Replacements in a minibinder against a HIT family protein

The target is a HIT family protein from an unclassified Paenibacillus.

Target sequence: MKSIYNLINLKEIEMENCEYCNIILEHQKVLIENDHCKYLQLLKPEIEGSGIIIPKEHRETVFDLSEEEWNSTLSLLKEIKVILDRDIKPDGYNVGWNCGSVGGQHVFHAHMHVIPRF

Starting binder sequence: SPDISRMNAAELEAVIDELDREIQAGIDSKRPSLETLERLAQILLAHLRGVRERAKTMGGEEAREFLRASRARRTPIIADLKRLIRIYERQQ

Predicted complex (target, then binder):
Amino acid sequence: MKSIYNLINLKEIEMENCEYCNIILEHQKVLIENDHCKYLQLLKPEIEGSGIIIPKEHRETVFDLSEEEWNSTLSLLKEIKVILDRDIKPDGYNVGWNCGSVGGQHVFHAHMHVIPRF
Amino acid sequence: SPDISRMNAAELEAVIDELDREIQAGIDSKRPSLETLERLAQILLAHLRGVRERAKTMGGEEAREFLRASRARRTPIIADLKRLIRIYERQQ
């Protein structure tokens, strides 16, 4: 018996609506990537050097990441820290995920915020 | 469904407004049919693609603003469609 999600192509609708699946049209650049993840900085961030790490596949939250995607996220985060420590020398960082609308999530493609603090 | 790929901005807005109204009506009735869900989803996907095609004729910054505004309008409608699907599923 076919799932209603297959019949109505809900996944396709979500991917085509997703700004992070369509980065080239929606954002200025991807700065760094590895096997499973990309890092990008916003064009006009409120805080200097702020960016996000996203899986290449469309996952809604961190809870939906594969082990490979999770390991790629950590690897990329460490690489980004080296770069930001060198280039803008923050005193610390906030890193984290907003999960679900109640948790403050506004784009339903999993993204880890990487926010330098001064 | 209408040929959304050839619509101007006003026509695209009318499509999404009507889609929103139909989804809300389905939620209020609590008796959506599968045929209705399929139709609404097809219109939504076609609208999405029509907006993207129209963006290709714009400058980069203008296209990004157009896509952003369209997505802001469309995202809560997608959430409401998912709610409508859940209502349908609970009745099976």

All structures here, and all verdicts on whether binding rises, falls or holds, are computed rather than measured.

1. A41->R + L67->Y. In silico, this design's affinity falls far below that of the starting binder, which remains the incumbent. Originally, binder A41 in helix 2 sits against target I8, and binder L67 in helix 3 against target E26. The variant cannot be placed reliably on the target, so it has no contacts to read. A charge beside nonpolar I8 may be costly, but either replacement could be responsible.

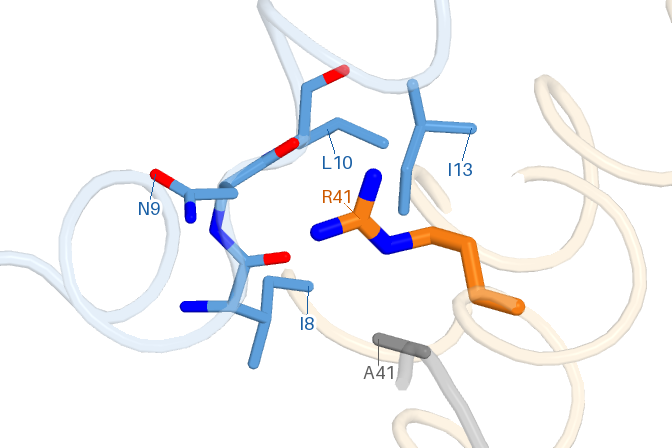
A41->R laid onto the earlier design's pose, with the old side chain gray, the new one orange and target I8, N9, L10 and I13 blue. The close-ups each come from a single predicted structure, whose polar contacts are dashed; only those that persist from model to model count as bonds in the text.

2. Introduce A41->F + R64->Q and predicted binding hardly shifts. The phenylalanine keeps target I8 and extends to N9 and I13, so there seems to be room for a nonpolar ring. In helix 3, binder R64 rests on target E26, whereas glutamine only grazes E26, H27 and L43. A gain and a loss may cancel, or both may be minor. Neither replacement is kept.

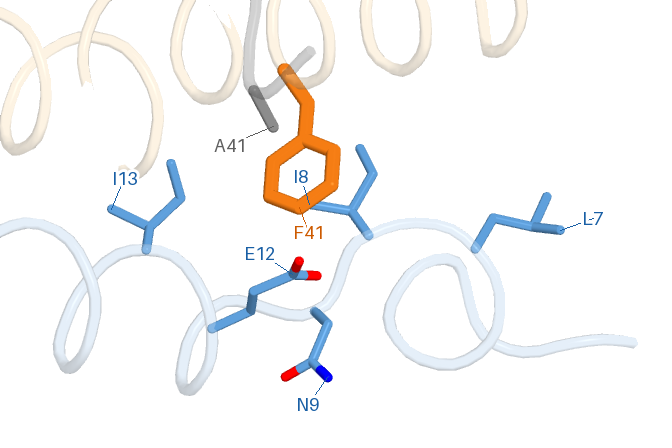
A41->F beside target I8, N9 and I13.

3. For R52->G, computed affinity is similar to the incumbent's. The arginine, in helix 2, hydrogen-bonds to the backbone of target E16, while glycine makes no lasting contact. That bond appears dispensable in this setting. The incumbent stays.

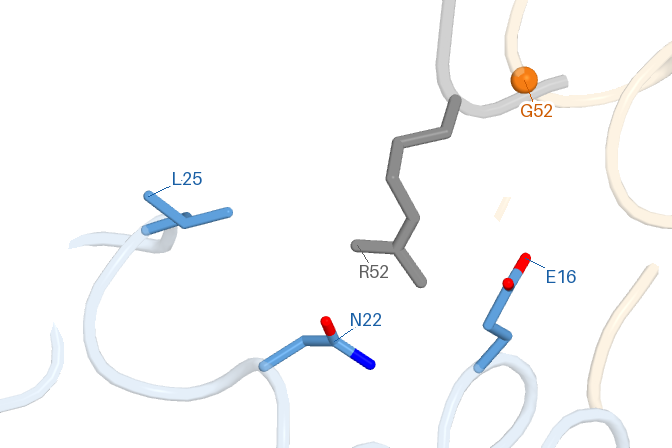
R52->G with target E16, N22 and L25.

4. Modelled binding after K82->N is on par with the incumbent's. The lysine, in helix 3, lies against target L10 and forms salt bridges with E14 and E60. Asparagine holds none of these, and the hydrogen bond from binder T75 to target N17 also disappears. Salt bridges often gain little over contact with water, which may explain the indifference. The replacement is dropped.

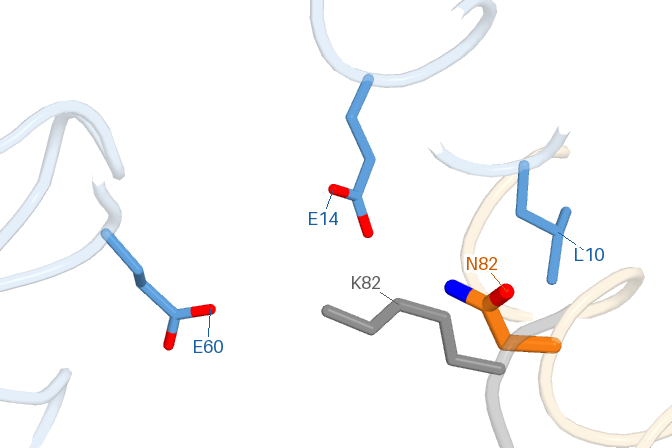
K82->N with target L10, E14 and E60.

5. The R71->G + I78->F design, set against the incumbent, is predicted to be a weaker binder. Both positions lie in helix 3. Glycine gives up the arginine's packing against target N17 and E19 and its salt bridge to E19. Phenylalanine keeps the isoleucine's contact with target I13 but leaves N17 for L10 and E14, and binder T75 loses its bond to N17. A looser hold around target N17 and E19 is a plausible cause, though the replacements are not separated. Both are discarded.

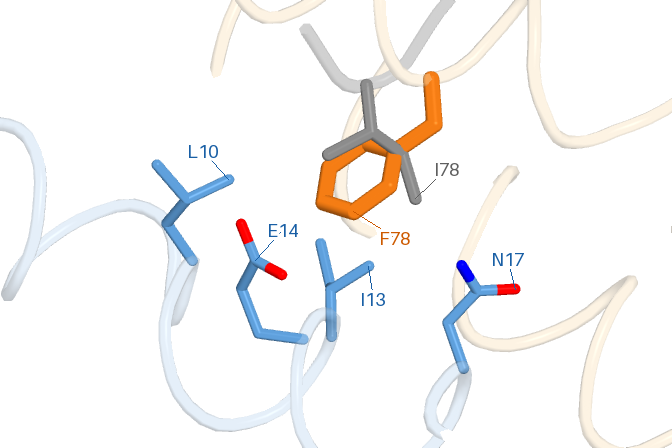
I78->F among target L10, I13, E14 and N17.

6. With L44->Y + R49->I, affinity in silico declines sharply, and the incumbent stands. In helix 2, binder L44 touches target I13, and binder R49 pairs with the carboxylates of target E12 and E16. No dependable arrangement of the new complex emerges. Tyrosine may crowd the leucine's site, or isoleucine may leave the acids without a polar partner, but neither idea can be checked against contacts.

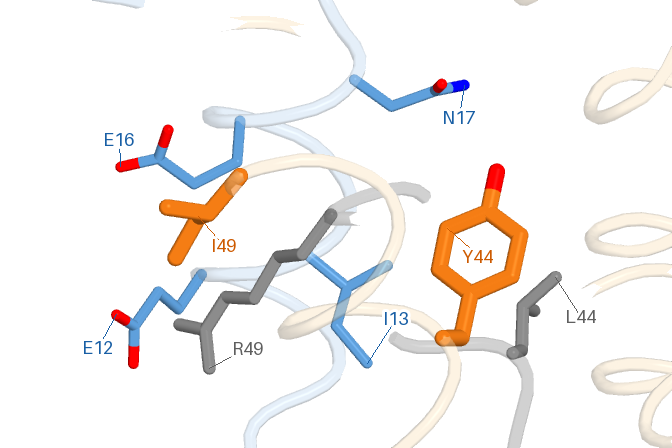
L44->Y + R49->I with target E12, I13, E16 and N17.

7. Make the L48->F replacement and expected binding stays about level. The ring occupies the leucine's place on helix 2, against target E16 and N17. Nearby, binder R49 loses its salt bridges to target E12 and E16, and binder R52 its bond to the E16 backbone. The larger nonpolar group seems tolerated without net benefit, and leucine is retained.

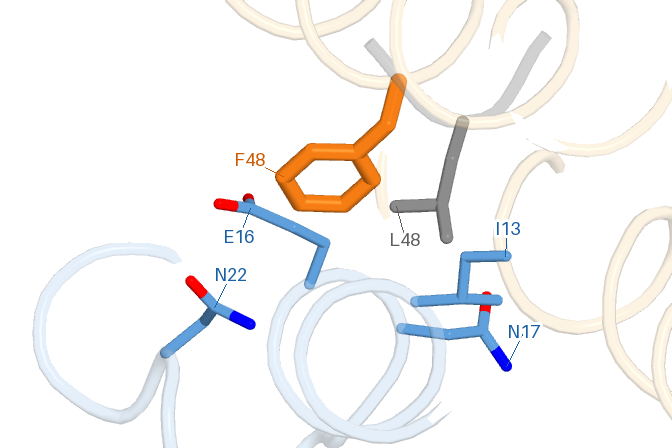
L48->F near target I13, E16, N17 and N22.

8. For E38->W + R49->Y, predicted affinity is higher than the incumbent's. Both sit in helix 2. Binder E38 only skims target L7 and I8, whereas tryptophan settles against I8, plausibly a better match for this nonpolar patch. Tyrosine trades the arginine's salt bridges for a hydrogen bond to target E12 and packing against E16, offering both a polar tip and a flat face. This design cannot divide the credit between them. It becomes the incumbent.

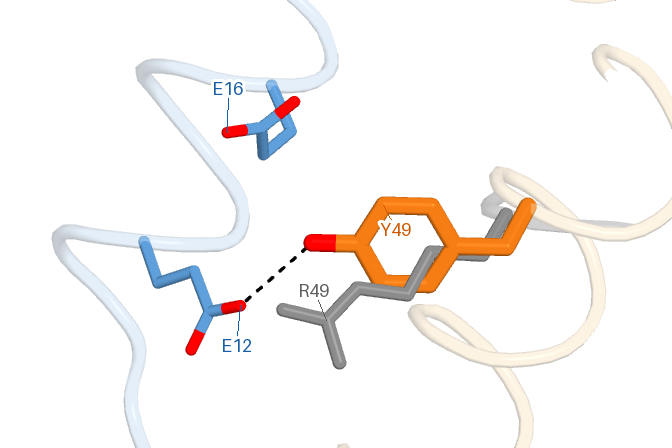
R49->Y with target E12 and E16.

9. Computed binding after S33->D + W38->Q roughly matches that of the new incumbent. Binder position 33, in a loop, has no persistent target contact with either side chain. Glutamine exchanges the tryptophan's packing against target I8 for a hydrogen bond to the L7 backbone. Tryptophan therefore looks replaceable, which hints that Y49 matters in the previous gain, although glutamine may simply compensate. The incumbent keeps S33 and W38.

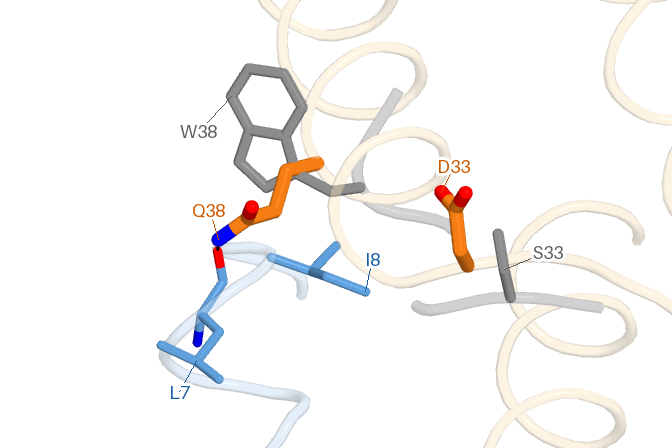
S33->D + W38->Q with target L7 and I8.

10. Compared with the incumbent, L67->Y + I78->M is modelled as a weaker binder. In the incumbent, binder L67 only brushes target L25 and E26, and tyrosine engages them more fully. Methionine preserves the isoleucine's contacts with target I13 and N17 and adds E14. These contacts do not explain the decline. Each position has now figured in another losing pair, but neither has been changed alone. The design is set aside.

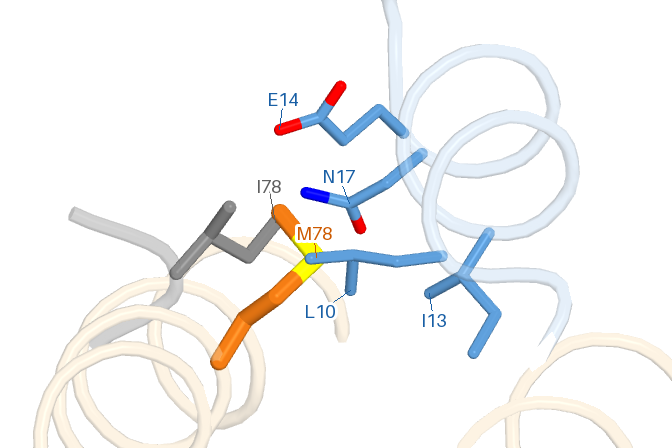
I78->M among target L10, I13, E14 and N17.

11. In silico, L48->H lowers affinity relative to the incumbent. Histidine hydrogen-bonds to target E16, backbone included, but lacks the leucine's packing against N17. Binder R52 loses its bond to that same backbone and its contact with target L25, and binder R71 loses its salt bridge to target E19. Since phenylalanine is tolerated here, the likely problem is polarity more than size: the new bonds may displace those of neighbours. L48 stays.

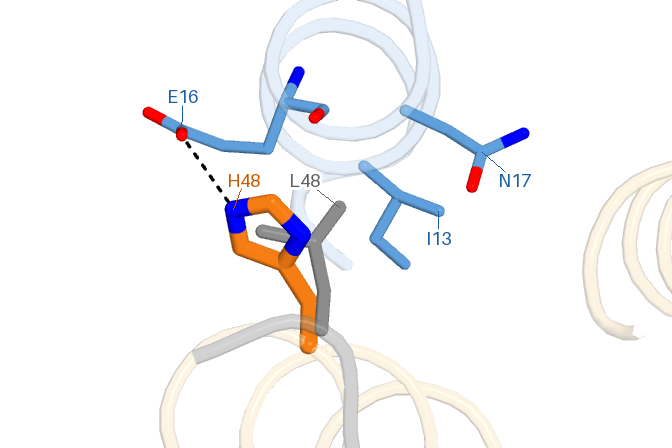
L48->H with target I13, E16 and N17.

12. Introduce R71->H + T75->S and the result is a decline in predicted binding. Histidine bonds to the backbone of target N17 and touches N17 and L25, but the arginine's salt bridges to target E19 and E26 are gone. Serine keeps the threonine's hydrogen bond to N17. Together with design 5, this suggests that the acidic patch favors a long cation at binder position 71, though both tests involve a second replacement. The incumbent is unchanged.

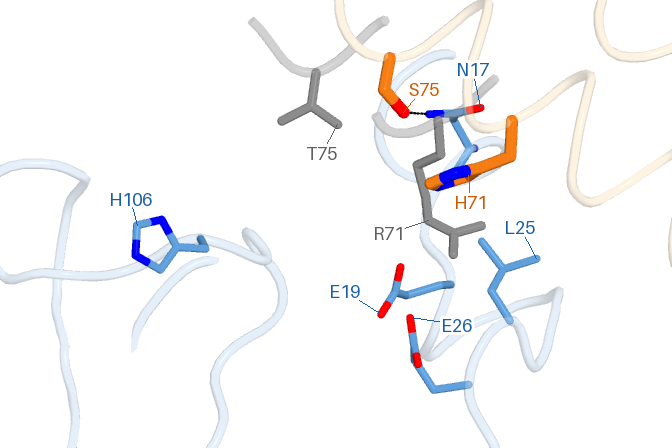
R71->H + T75->S with target N17, E19, L25 and E26.

13. For L37->I, modelled affinity is close to the incumbent's. The leucine, in helix 2, makes only glancing contact with target I4 and I8, and isoleucine is just as marginal against I8. A conservative swap at the edge of the interface apparently matters little, and it is not carried forward.

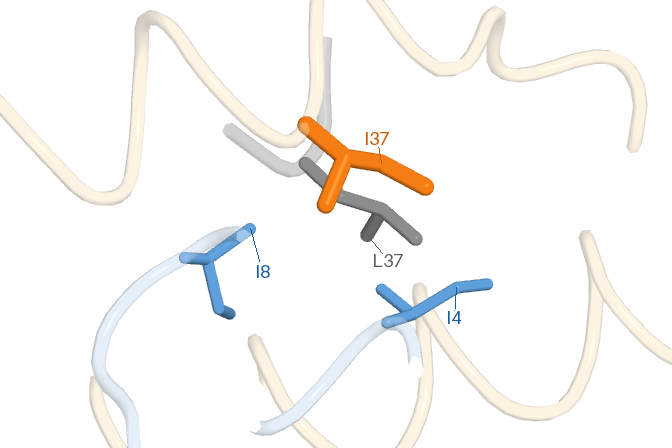
L37->I beside target I4 and I8.

14. Expected binding after G60->V + R64->Y is about equal to the incumbent's. In helix 3, binder G60 scarcely reaches target H27, while valine leans on E26. Tyrosine keeps the arginine's contact with target H27 but lets go of E26. Contact with E26 thus passes from one binder position to another, perhaps an even exchange. Neither replacement is adopted.

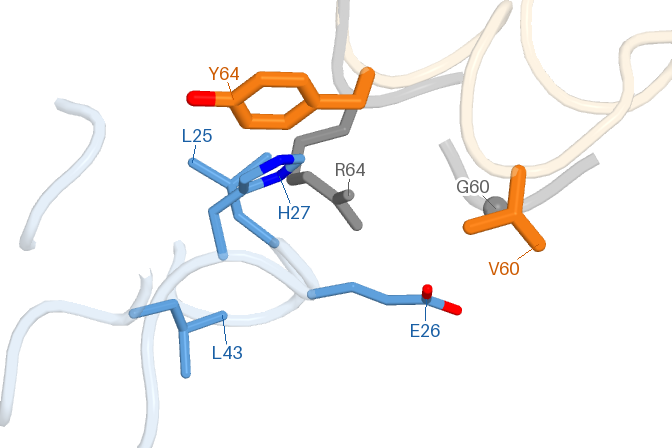
G60->V + R64->Y with target L25, E26, H27 and L43.

15. The T36->P + R52->K design is predicted to bind more strongly than the incumbent. Lysine retains the arginine's backbone hydrogen bond and salt bridge with target E16, its bond to N22 and its contact with L25, and adds packing against E16. Binder position 36 has no stable target contact before or after. It lies in the first turn of helix 2, where proline is often accommodated and might stiffen the helix start. Either replacement could supply the gain, and both enter the incumbent.

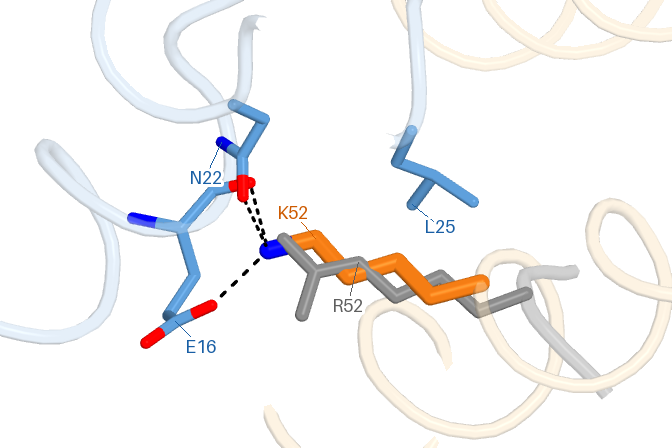
R52->K with target E16, N22 and L25.

16. With Y49->R + L67->E, computed affinity drops far below the incumbent's. Arginine replaces the tyrosine's hydrogen bond to target E12 with a salt bridge and still lies against E16. Glutamate leaves the leucine's site on target L25 and E26 for I24. Binder R71 also loses target E19, and binder K52 loses target L25. An acid near target E26 may be repelled and unsettle this region, while removing Y49 may undo an earlier gain. Both replacements are rejected.

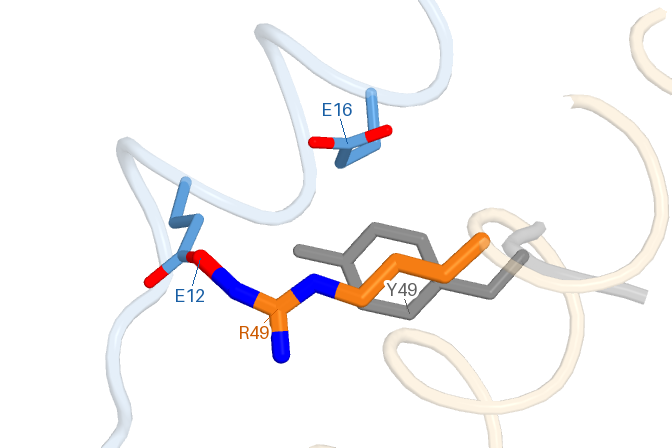
Y49->R with target E12 and E16.

17. Introduce R74->S and predicted binding improves over the incumbent. Serine, in helix 3, hydrogen-bonds to target N17 as the arginine does. New contacts appear along helix 2: binder Q42 bonds to the backbone of target I8, binder L45 meets target E16, and binder A55 meets target L25. The gain belongs to this lone replacement, possibly because a compact side chain makes the bond while letting the binder seat more closely. S74 is kept.

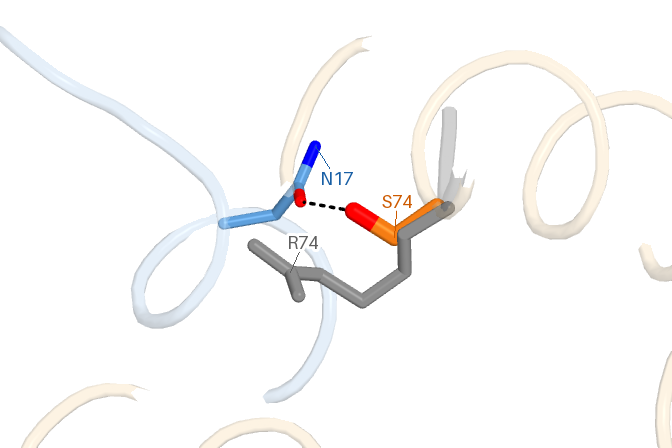
R74->S with target N17.

Design 17 is the best overall, carrying T36->P + E38->W + R49->Y + R52->K + R74->S. It is predicted to bind far better than the starting binder, and its interface is modelled with confidence.

Final binder sequence: SPDISRMNAAELEAVIDELDREIQAGIDSKRPSLEPLWRLAQILLAHLYGVKERAKTMGGEEAREFLRASRARSTPIIADLKRLIRIYERQQ

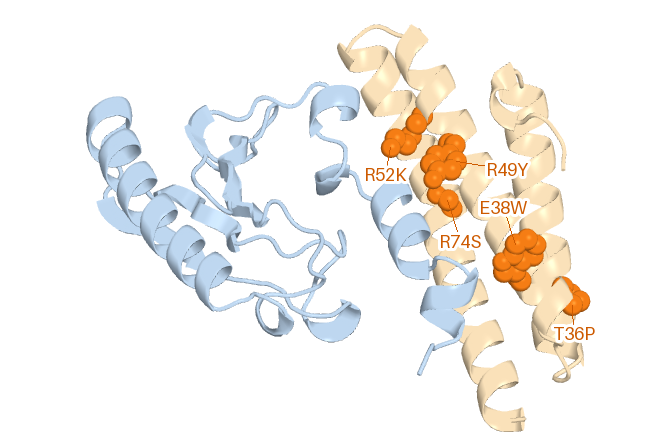
The final complex, with the target pale blue, the binder pale orange and the side chains that differ from the start as orange spheres.

The predictions favor a binder whose helices 2 and 3 cover target I4, L7, I8 and I13 with mostly nonpolar side chains, here L34, W38, A41, L44, L45, I78, I85 and Y88. Binder position 48 should also be nonpolar, with leucine or phenylalanine acceptable. Toward target E12 and E16, the favored designs carry Y49 and K52, which combine packing with polar bonds, although each arrives with a second replacement. Target N17 is well served by the small hydroxyl residues S74 and T75, and serine at 74 is the only gain shown in isolation. Target E19 and E26 appear to favor a long cation at binder position 71. Binder positions 37, 38, 60, 64 and 82 look more permissive.

The predictions disfavor histidine at binder position 48, despite its added hydrogen bonds. With less certainty, because the evidence comes from pairs, they also argue against removing R71 and against arginine at 41, tyrosine at 44, isoleucine at 49, tyrosine or glutamate at 67, and phenylalanine or methionine at 78.